What changes the predicted fit of a minibinder on a Cthe-2314-like HEPN domain: a mutation-by-mutation walkthrough

The target is a Cthe-2314-like HEPN domain-containing protein from Flavobacteriales.

Target sequence: MFEKFRLNKARKKVKKAINDNLISSQESIEQMSKILRDFNGYKYHKHDNFLNLCIFSDVVNIDLTIMLERIRLSERNSEKKLYARVLATVIIDYLENINTLIGRDCLKELTENKMSEFASEFKAINKKFSNFRKENEKQLRDIRNNTIAHKSKNALILTDKIENIDVEEIYNFGMQLQEYSTEFTNLSTKIIYYIVDYMKEGRKL
Starting binder, the first parent: MKLIDIDPEIILELSLKDFEKIIKDLKKGKVDKKSKFYKLRIAFEEGFKERGFNPFIQRLFVIDLLYNIKEYEFIKK

Modelled complex:
Amino acid sequence: MFEKFRLNKARKKVKKAINDNLISSQESIEQMSKILRDFNGYKYHKHDNFLNLCIFSDVVNIDLTIMLERIRLSERNSEKKLYARVLATVIIDYLENINTLIGRDCLKELTENKMSEFASEFKAINKKFSNFRKENEKQLRDIRNNTIAHKSKNALILTDKIENIDVEEIYNFGMQLQEYSTEFTNLSTKIIYYIVDYMKEGRKL
Amino acid sequence: MKLIDIDPEIILELSLKDFEKIIKDLKKGKVDKKSKFYKLRIAFEEGFKERGFNPFIQRLFVIDLLYNIKEYEFIKK
């Protein structure tokens, strides 16, 4: 009885923290999108790839947060299996795009804008994404390709693939990716502030 | 108090070290009412009271700074 009360109180705190995170991240997407559109209207493109990456990262963070919450709150095995399949898809799609967005597009832009001091931090985060992808992409891609994107037309294969999903393992993959995404959010926040400082220095007041 | 109510010159003078000090002082509950950044601290404090200290609150604040300097550089200047 007393332990159930403490557990319920802790769950309410977690739900509030999740809701606050989702609201704040959605506001971040909306405001950065407005800034990027305004910059494009001014023909100011110095930060196009970086801002695009920030918005992309915020969208993926929302998706991770929702899927992780749905798995934890689900009581039915079929719901857990569905949310795990969707989560695996979110993870692998992100991993397939993020190395290019950071490495090819954003790192070149940072160097050209005299922000090369952040390049080593970007490379370090990109290596974490790359290593995580290397270790897990075969399993994640197999789940996406057989149970979500191109569901197997052999029903025995489809049902076996779904039943063989280790929900806790996929949940832990999502938690790990969210940790790396949070590191990127923190780094990119510093870089946004550096852009503010750079623009102030351009005036030489 | 919202960031838009703050004198743009204060935002222009805000260094990264000043920003980090404001955040550190907020976490400790320290107040300097004579600081030129006092109003900025109040805007931060109101934002954090609403949503707690999560990565996106700090993100939203620097986005507000970027919005204001963008307006100054491309519209008001």
């Amino acid at each position: 009885m007393f332990e159930k009360f403490r557990l319920n109180k802790a769950r309410k705190k977690v739900k509030k923290a999740i809701n606050d995170n989702l609201i704040s991240s959605q506001e971040s997407i909306e405001q950065m999108s407005k800034i990027l559109r305004d910059f494009n209207g001014y023909k100011y493109h110095k930060h196009d790839n970086f801002l695009n990456l920030c918005i992309f990262s915020d969208v993926v963070n929302i998706d991770l947060t929702i899927m992780l919450e749905r798995i934890r709150l689900s009581e039915r095995n079929s719901e857990k299996k569905l949310y795990a399949r969707v989560l695996a898809t979110v993870i692998i799609d992100y991993l397939e795009n993020i190395n290019t967005l950071i490495g090819r597009d954003c790192l070149k832009e940072l160097t050209e804008n005299k922000m090369s001091e952040f390049a080593s931090e970007f490379k370090a985060i990109n290596k974490k994404f790359s290593n995580f992808r290397k270790e897990n992409e075969k399993q994640l891609r197999d789940i996406r390709n057989n149970t979500i994107a191109h569901k197997s037309k052999n029903a025995l294969i489809l049902t076996d693939k779904i039943e063989n999903i280790d929900v806790e393992e996929i949940y832990n993959f999502g938690m790990q990716l969210q940790e790396y995404s949070t590191e990127f959010t923190n780094l990119s926040t510093k870089i946004i502030y550096y852009i503010v400082d750079y623009m102030k220095e351009g005036r030489k007041l | 108090m919202k960031l838009i109510d703050i004198d743009p010159e204060i935002i222009l003078e805000l260094s990264l070290k000043d920003f980090e000090k404001i955040i550190k002082d907020l976490k400790k509950g320290k107040v300097d009412k004579k600081s030129k950044f006092y109003k900025l601290r109040i805007a931060f404090e109101e934002g954090f009271k609403e949503r707690g200290f999560n990565p996106f609150i700090q993100r939203l604040f620097v986005i507000d700074l970027l919005y204001n300097i963008k307006e100054y550089e491309f519209i008001k200047k």

Nothing here was measured: the structures are computer predictions, and each change in binding is a model's judgement of the predicted interface.

1. The first candidate carried L12N. L12 is in the binder's helix 1, where its backbone hydrogen-bonded to the target's K200 and its side chain lay against the same lysine. The mutation is predicted to be neutral, so the parent stayed as it was. N12 kept both contacts with K200. The likely reason is that the hydrogen bond comes from the backbone, which the mutation leaves in place, while a polar asparagine is comfortable beside a charged lysine.

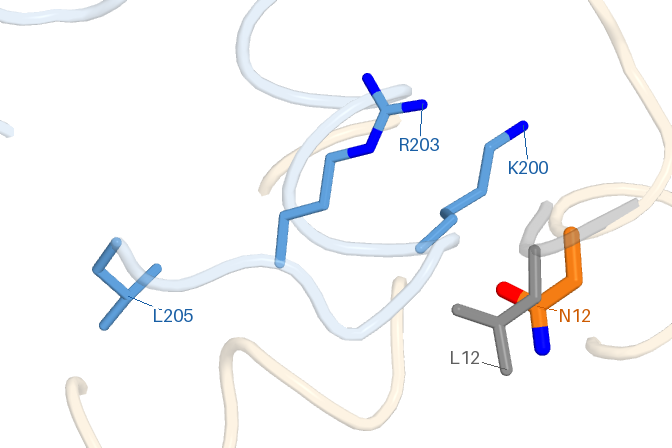
L12N, with the old side chain in gray, the new one in orange and the target's K200, R203 and L205 in blue. Dashes in these pictures mark polar contacts in a single prediction; the text goes by what most predictions agree on, which may be fewer bonds.

2. Next came F56N, near the start of the binder's helix 4. F56 filled a pocket lined by the target's N21, S24, S25, D58, N61 and T185. This swap, too, is predicted to be neutral, and the parent was kept. N56 only grazed N21 and T185, as expected for a much smaller side chain. Elsewhere, the binder's R51 gained packing against the target's E27, while L12 lost its backbone hydrogen bond to K200. The contacts don't explain why losing so much packing cost nothing overall.

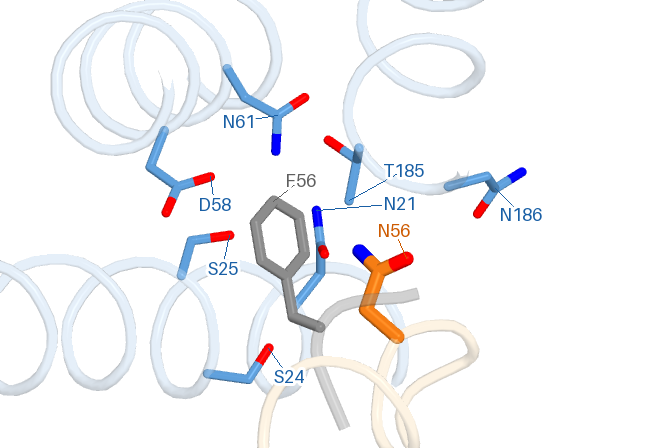
F56N beside the target's N21, S24, S25, D58, N61, T185 and N186.

3. The mutation in this candidate was E73D, late in helix 4. E73 rested on the target's M199 and R203 and formed a salt bridge with R203. Shortening the side chain is predicted to be neutral, and the parent did not change. D73 made only slight contact with M199 and R203. Aspartate carries the same negative charge on a shorter side chain, which may be why the weaker contact was tolerated next to a positive residue.

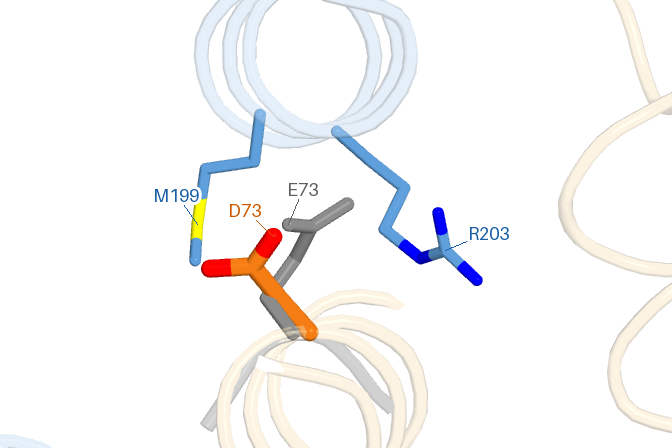
E73D beside the target's M199 and R203.

4. Two mutations were made together here, P55L and I63H, both in helix 4. P55 had light contact with the target's T182, T185, N186 and T189, whereas I63 was packed against S28, Q31 and M32. The pair is predicted to be strongly deleterious, and the parent was retained. The model could not place either new side chain with confidence, so there are no new contacts to interpret. Histidine is more polar than isoleucine and may suit the greasy side of that site poorly, but the two effects can't be separated.

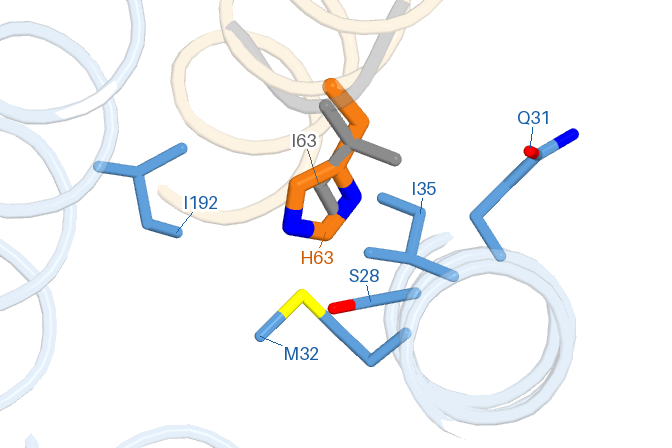
I63H, one of the two mutations, beside the target's S28, Q31, M32, I35 and I192.

5. I69W was tried on the same parent. I69, in helix 4, nestled against the target's V196, M199 and K200. The model expects this change to be deleterious, so it was not carried forward. W69 had no reliable predicted position. Tryptophan is far bulkier than isoleucine, and a plausible reading is that the space beside V196 and M199 doesn't readily accommodate it.

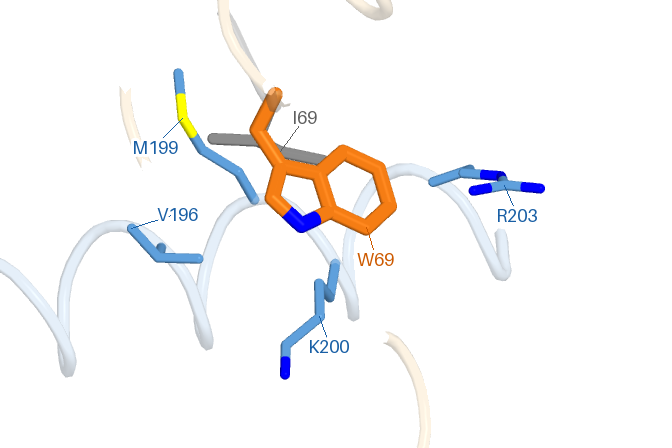
I69W beside the target's V196, M199, K200 and R203.

6. This candidate combined E50G, in the loop before helix 4, with I63L, in the helix itself. E50 lightly touched the target's K16 and D20; I63 was packed against S28, Q31 and M32. Together they are predicted to be strongly beneficial, and the double mutant became the new parent. L63 kept its three neighbors and added I35 and I192. G50 still brushed K16, and the backbone of the adjacent G52 gained a hydrogen bond to D20. Leucine's wider hydrophobic contact probably helped, but the mutations were never tested apart, so neither can claim the credit.

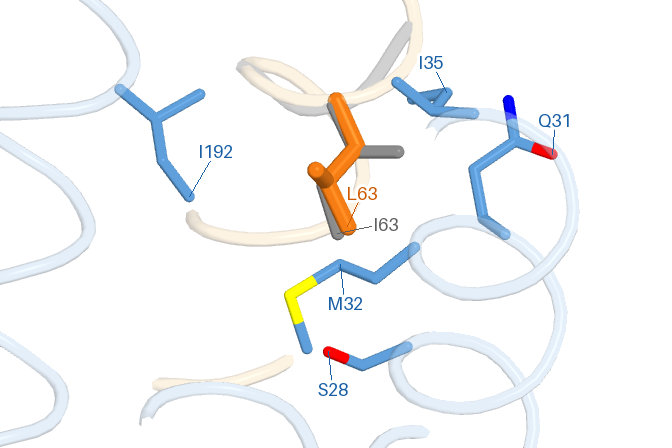
I63L, one of the two mutations, beside the target's S28, Q31, M32, I35 and I192.

7. On the new parent, Y67K was tried. Y67 is in helix 4, with its ring against the target's K34 and I35. The mutation is predicted to be strongly deleterious, and the parent remained in place. K67 had only slight contact with I35, and the binder's K70 lost its packing on I35 and its hydrogen bond to Y42. The likely cause is that lysine gives up the aromatic surface and brings a positive charge to a spot where the target already has one, on K34.

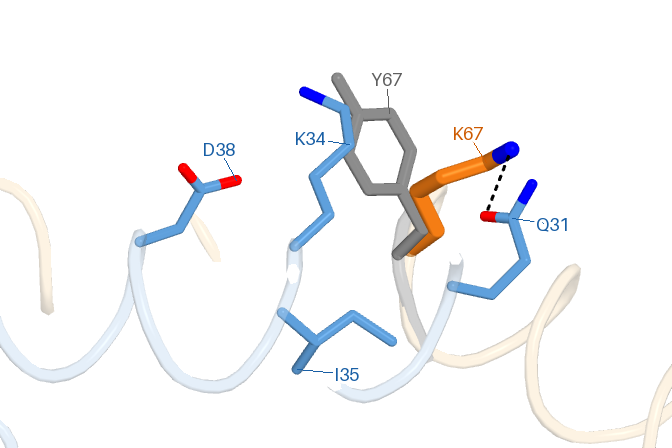
Y67K beside the target's Q31, K34, I35 and D38.

8. L14I changed the loop between helices 1 and 2. L14's backbone hydrogen-bonded to the target's Y193 and K200. The prediction is strongly deleterious, and the parent stayed. I14 had no lasting contact with the target, and its neighbors suffered too: I11 and S15 lost their backbone hydrogen bonds, and L12 came away from K200. Isoleucine matches leucine in size and greasiness, so neither property accounts for the result. The contacts show that this segment let go, but not why.

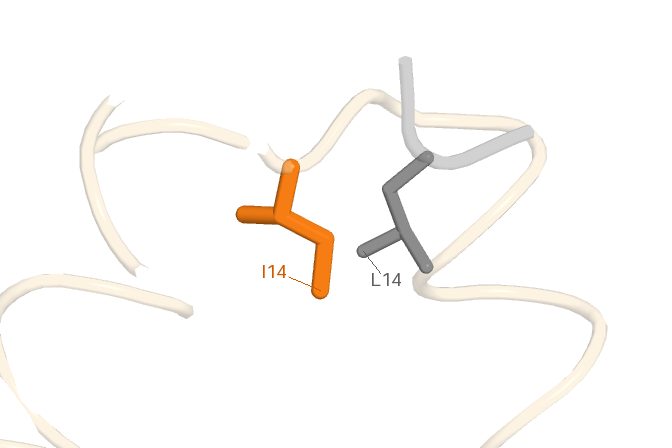
L14I, with the old binder laid onto the new pose; no target residue is close enough to be drawn.

9. Y72D was next, in helix 4. In the parent of the time, Y72 had no lasting contact with the target. The change is nonetheless predicted to be strongly deleterious, and it was dropped. D72 made no lasting contact either. L14 gained packing against the target's Y193, but L16 lost its backbone hydrogen bond there, and the binder's D64 lost its hydrogen bond to Q31. The mutation swaps an aromatic ring for a negative charge, but the contacts don't explain so large a drop.

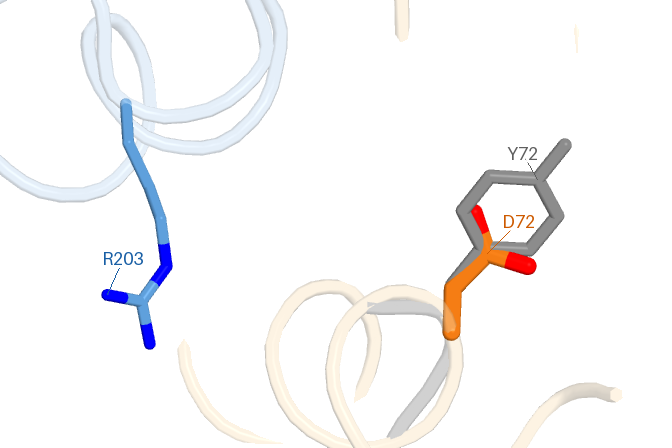
Y72D beside the target's R203.

10. The candidate here had L66F, in the middle of helix 4. L66 was tucked among the target's I35, I192 and V196. The larger side chain is predicted to be strongly deleterious, and the parent was unchanged. F66 still met I35 and V196 and reached F39 and M199, but it no longer packed on I192. L63 also lost its contact with I35. Both side chains are hydrophobic, so size is the likelier problem: phenylalanine may crowd a space that leucine fills well.

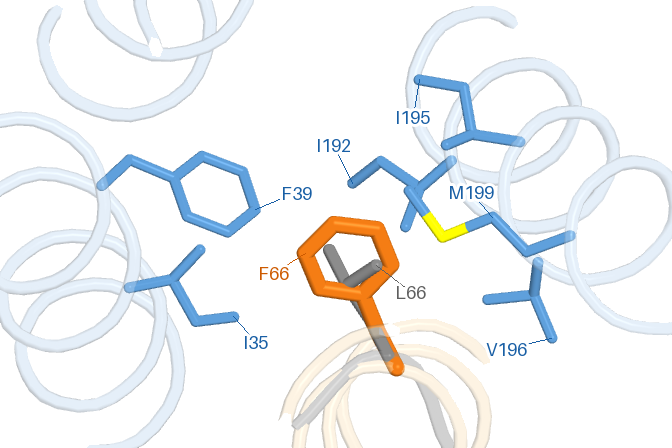
L66F beside the target's I35, F39, I192, I195, V196 and M199.

11. L14E returned to the loop between helices 1 and 2, where the parent's L14 made backbone hydrogen bonds to Y193 and K200. This version is predicted to be strongly deleterious, and the parent was kept. E14 had no lasting contact, and the same neighboring contacts at I11, L12 and S15 disappeared as with L14I. The binder's N54 did gain a hydrogen bond to the target's S24. A negative charge near K200 might have been expected to help, so any such attraction evidently didn't make up for the lost segment.

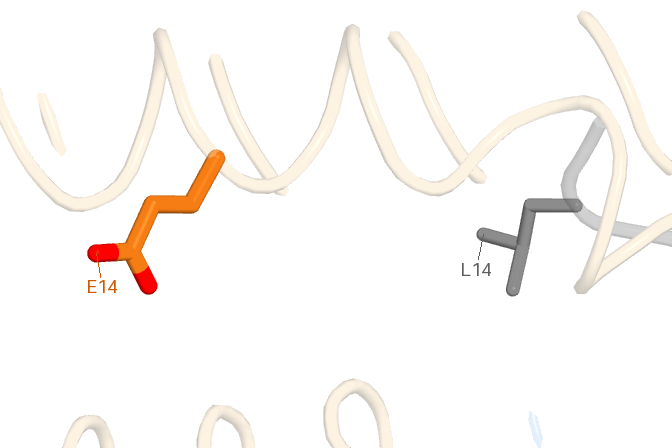
L14E, with the old binder laid onto the new pose; no target residue is close enough to be drawn.

12. S15M altered the next residue in that loop. S15's backbone hydrogen-bonded to the target's Y193. The substitution is predicted to be strongly deleterious, leaving the parent in place. M15 had no lasting contact, and the neighboring backbone hydrogen bonds from I11 to K200 and from L14 to Y193 were lost, along with L12's packing on K200. Methionine is much larger and greasier than serine, which may be hard to fit where the loop runs so close to the target.

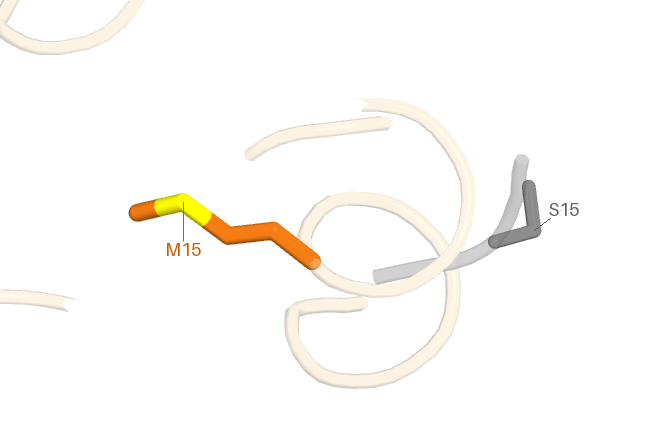
S15M, with the old binder laid onto the new pose; no target residue is close enough to be drawn.

13. D64H was made in helix 4. D64 hydrogen-bonded to the target's Q31. The mutation is predicted to be beneficial, and this candidate became the new parent. H64 only skimmed Q31, so the gain doesn't come from a stronger contact at the mutated position. At the binder's start, though, M1 gained a backbone hydrogen bond to E27, and L3 settled against Q31. Those new contacts may account for the improvement, though how the histidine would favor them isn't clear.

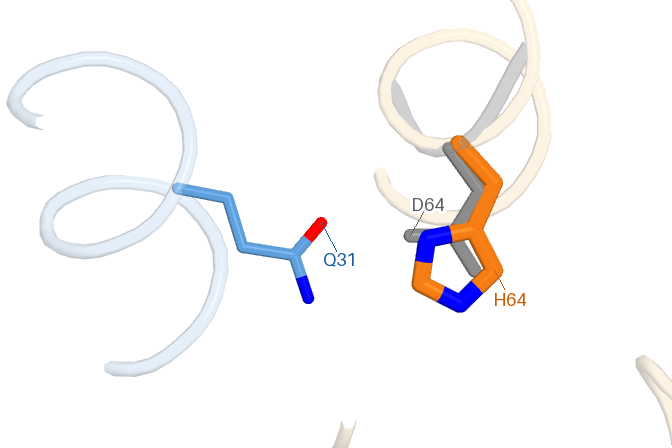
D64H beside the target's Q31.

14. K70P was then tried in helix 4. K70 packed against the target's I35, D38 and F39, formed a salt bridge with D38 and hydrogen-bonded to Y42. The prediction is strongly deleterious, and the parent stood. P70 kept no lasting contact, and the new contacts of M1 and L3 vanished as well. Proline has no positive charge to offer D38 and tends to disrupt helices, so the loss probably reflects both.

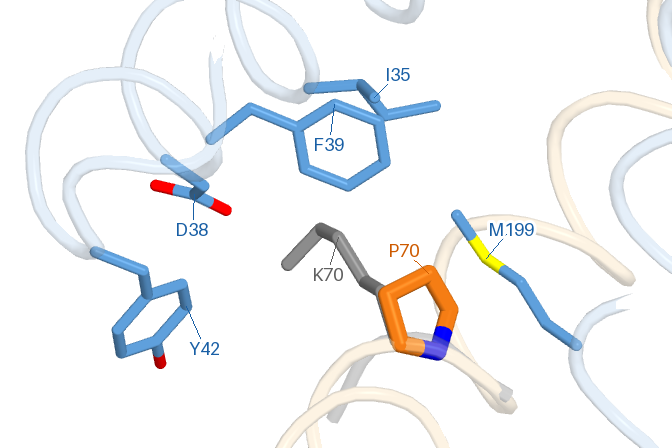
K70P beside the target's I35, D38, F39, Y42 and M199.

15. F48Y was placed in helix 3, where F48 had no lasting contact with the target. It is predicted to be beneficial, and the candidate became the parent. Y48 didn't touch the target either. Tyrosine keeps the aromatic ring and adds a polar hydroxyl, but nothing in the contacts explains the gain.

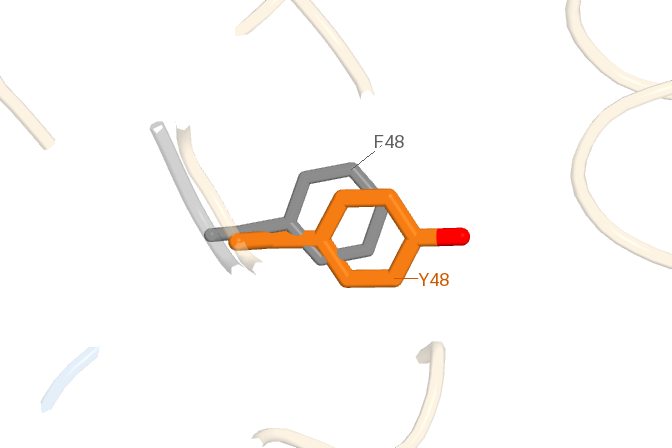
F48Y; no target residue is close enough to be drawn.

16. E73M revisited the position from candidate 3. In the current parent, E73 packed against the target's M199, and its backbone hydrogen-bonded to K204. The mutation is predicted to be deleterious, so the parent was not replaced. M73 still lay against M199 but lost the hydrogen bond to K204; F74 also lost its packing on M199. Methionine removes a negative charge close to positive target residues, whereas the neutral E73D had kept it.

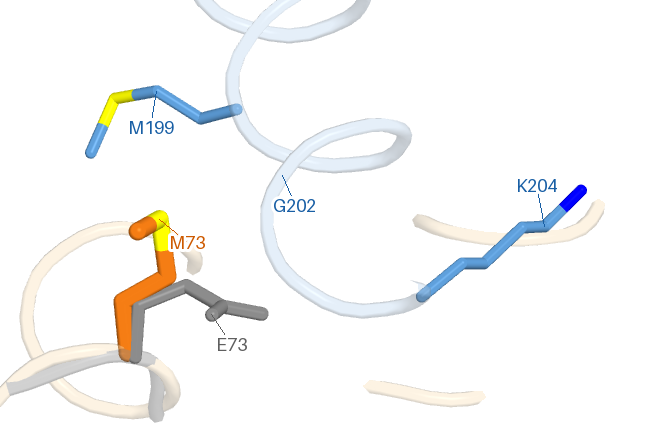
E73M beside the target's M199, G202 and K204.

The best design overall is therefore the parent from candidate 15, carrying F48Y, E50G, I63L and D64H. It is predicted to be strongly beneficial relative to the starting binder.

Final sequence: MKLIDIDPEIILELSLKDFEKIIKDLKKGKVDKKSKFYKLRIAFEEGYKGRGFNPFIQRLFVLHLLYNIKEYEFIKK

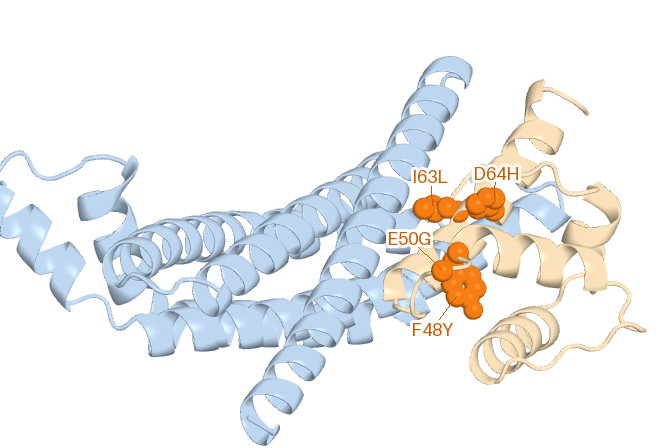
The whole final complex, with the target in pale blue, the binder in pale orange and the side chains that differ from the start as orange spheres.

What does this target want from a binder? The predictions favor a long helix with a hydrophobic face, carried here by L63, L66 and I69 against the target's I35, I192, V196 and M199. Leucine did better than phenylalanine at 66, and isoleucine better than tryptophan at 69, so bulk is best avoided there. Leucine at 63 belonged to a favorable pair and histidine to an unfavorable one, which is suggestive but not isolated. Y67 should stay aromatic rather than become lysine, and K70 should keep its positive charge for D38, with no proline in its place. At 73 an acid looks safer than methionine. R59, never varied, ties the helix to D58, T185, S188 and T189.

The loop at L14 and S15 is the other sensitive region. Its backbone meets Y193 and K200, and every substitution tried there was strongly unfavorable, so it is best left alone. Positions 12 and 56 tolerated asparagine in the starting design. Histidine at 64 and tyrosine at 48 were favored without a clear contact-based reason, and aspartate at 72 was disfavored just as obscurely, so those three are observations rather than rules.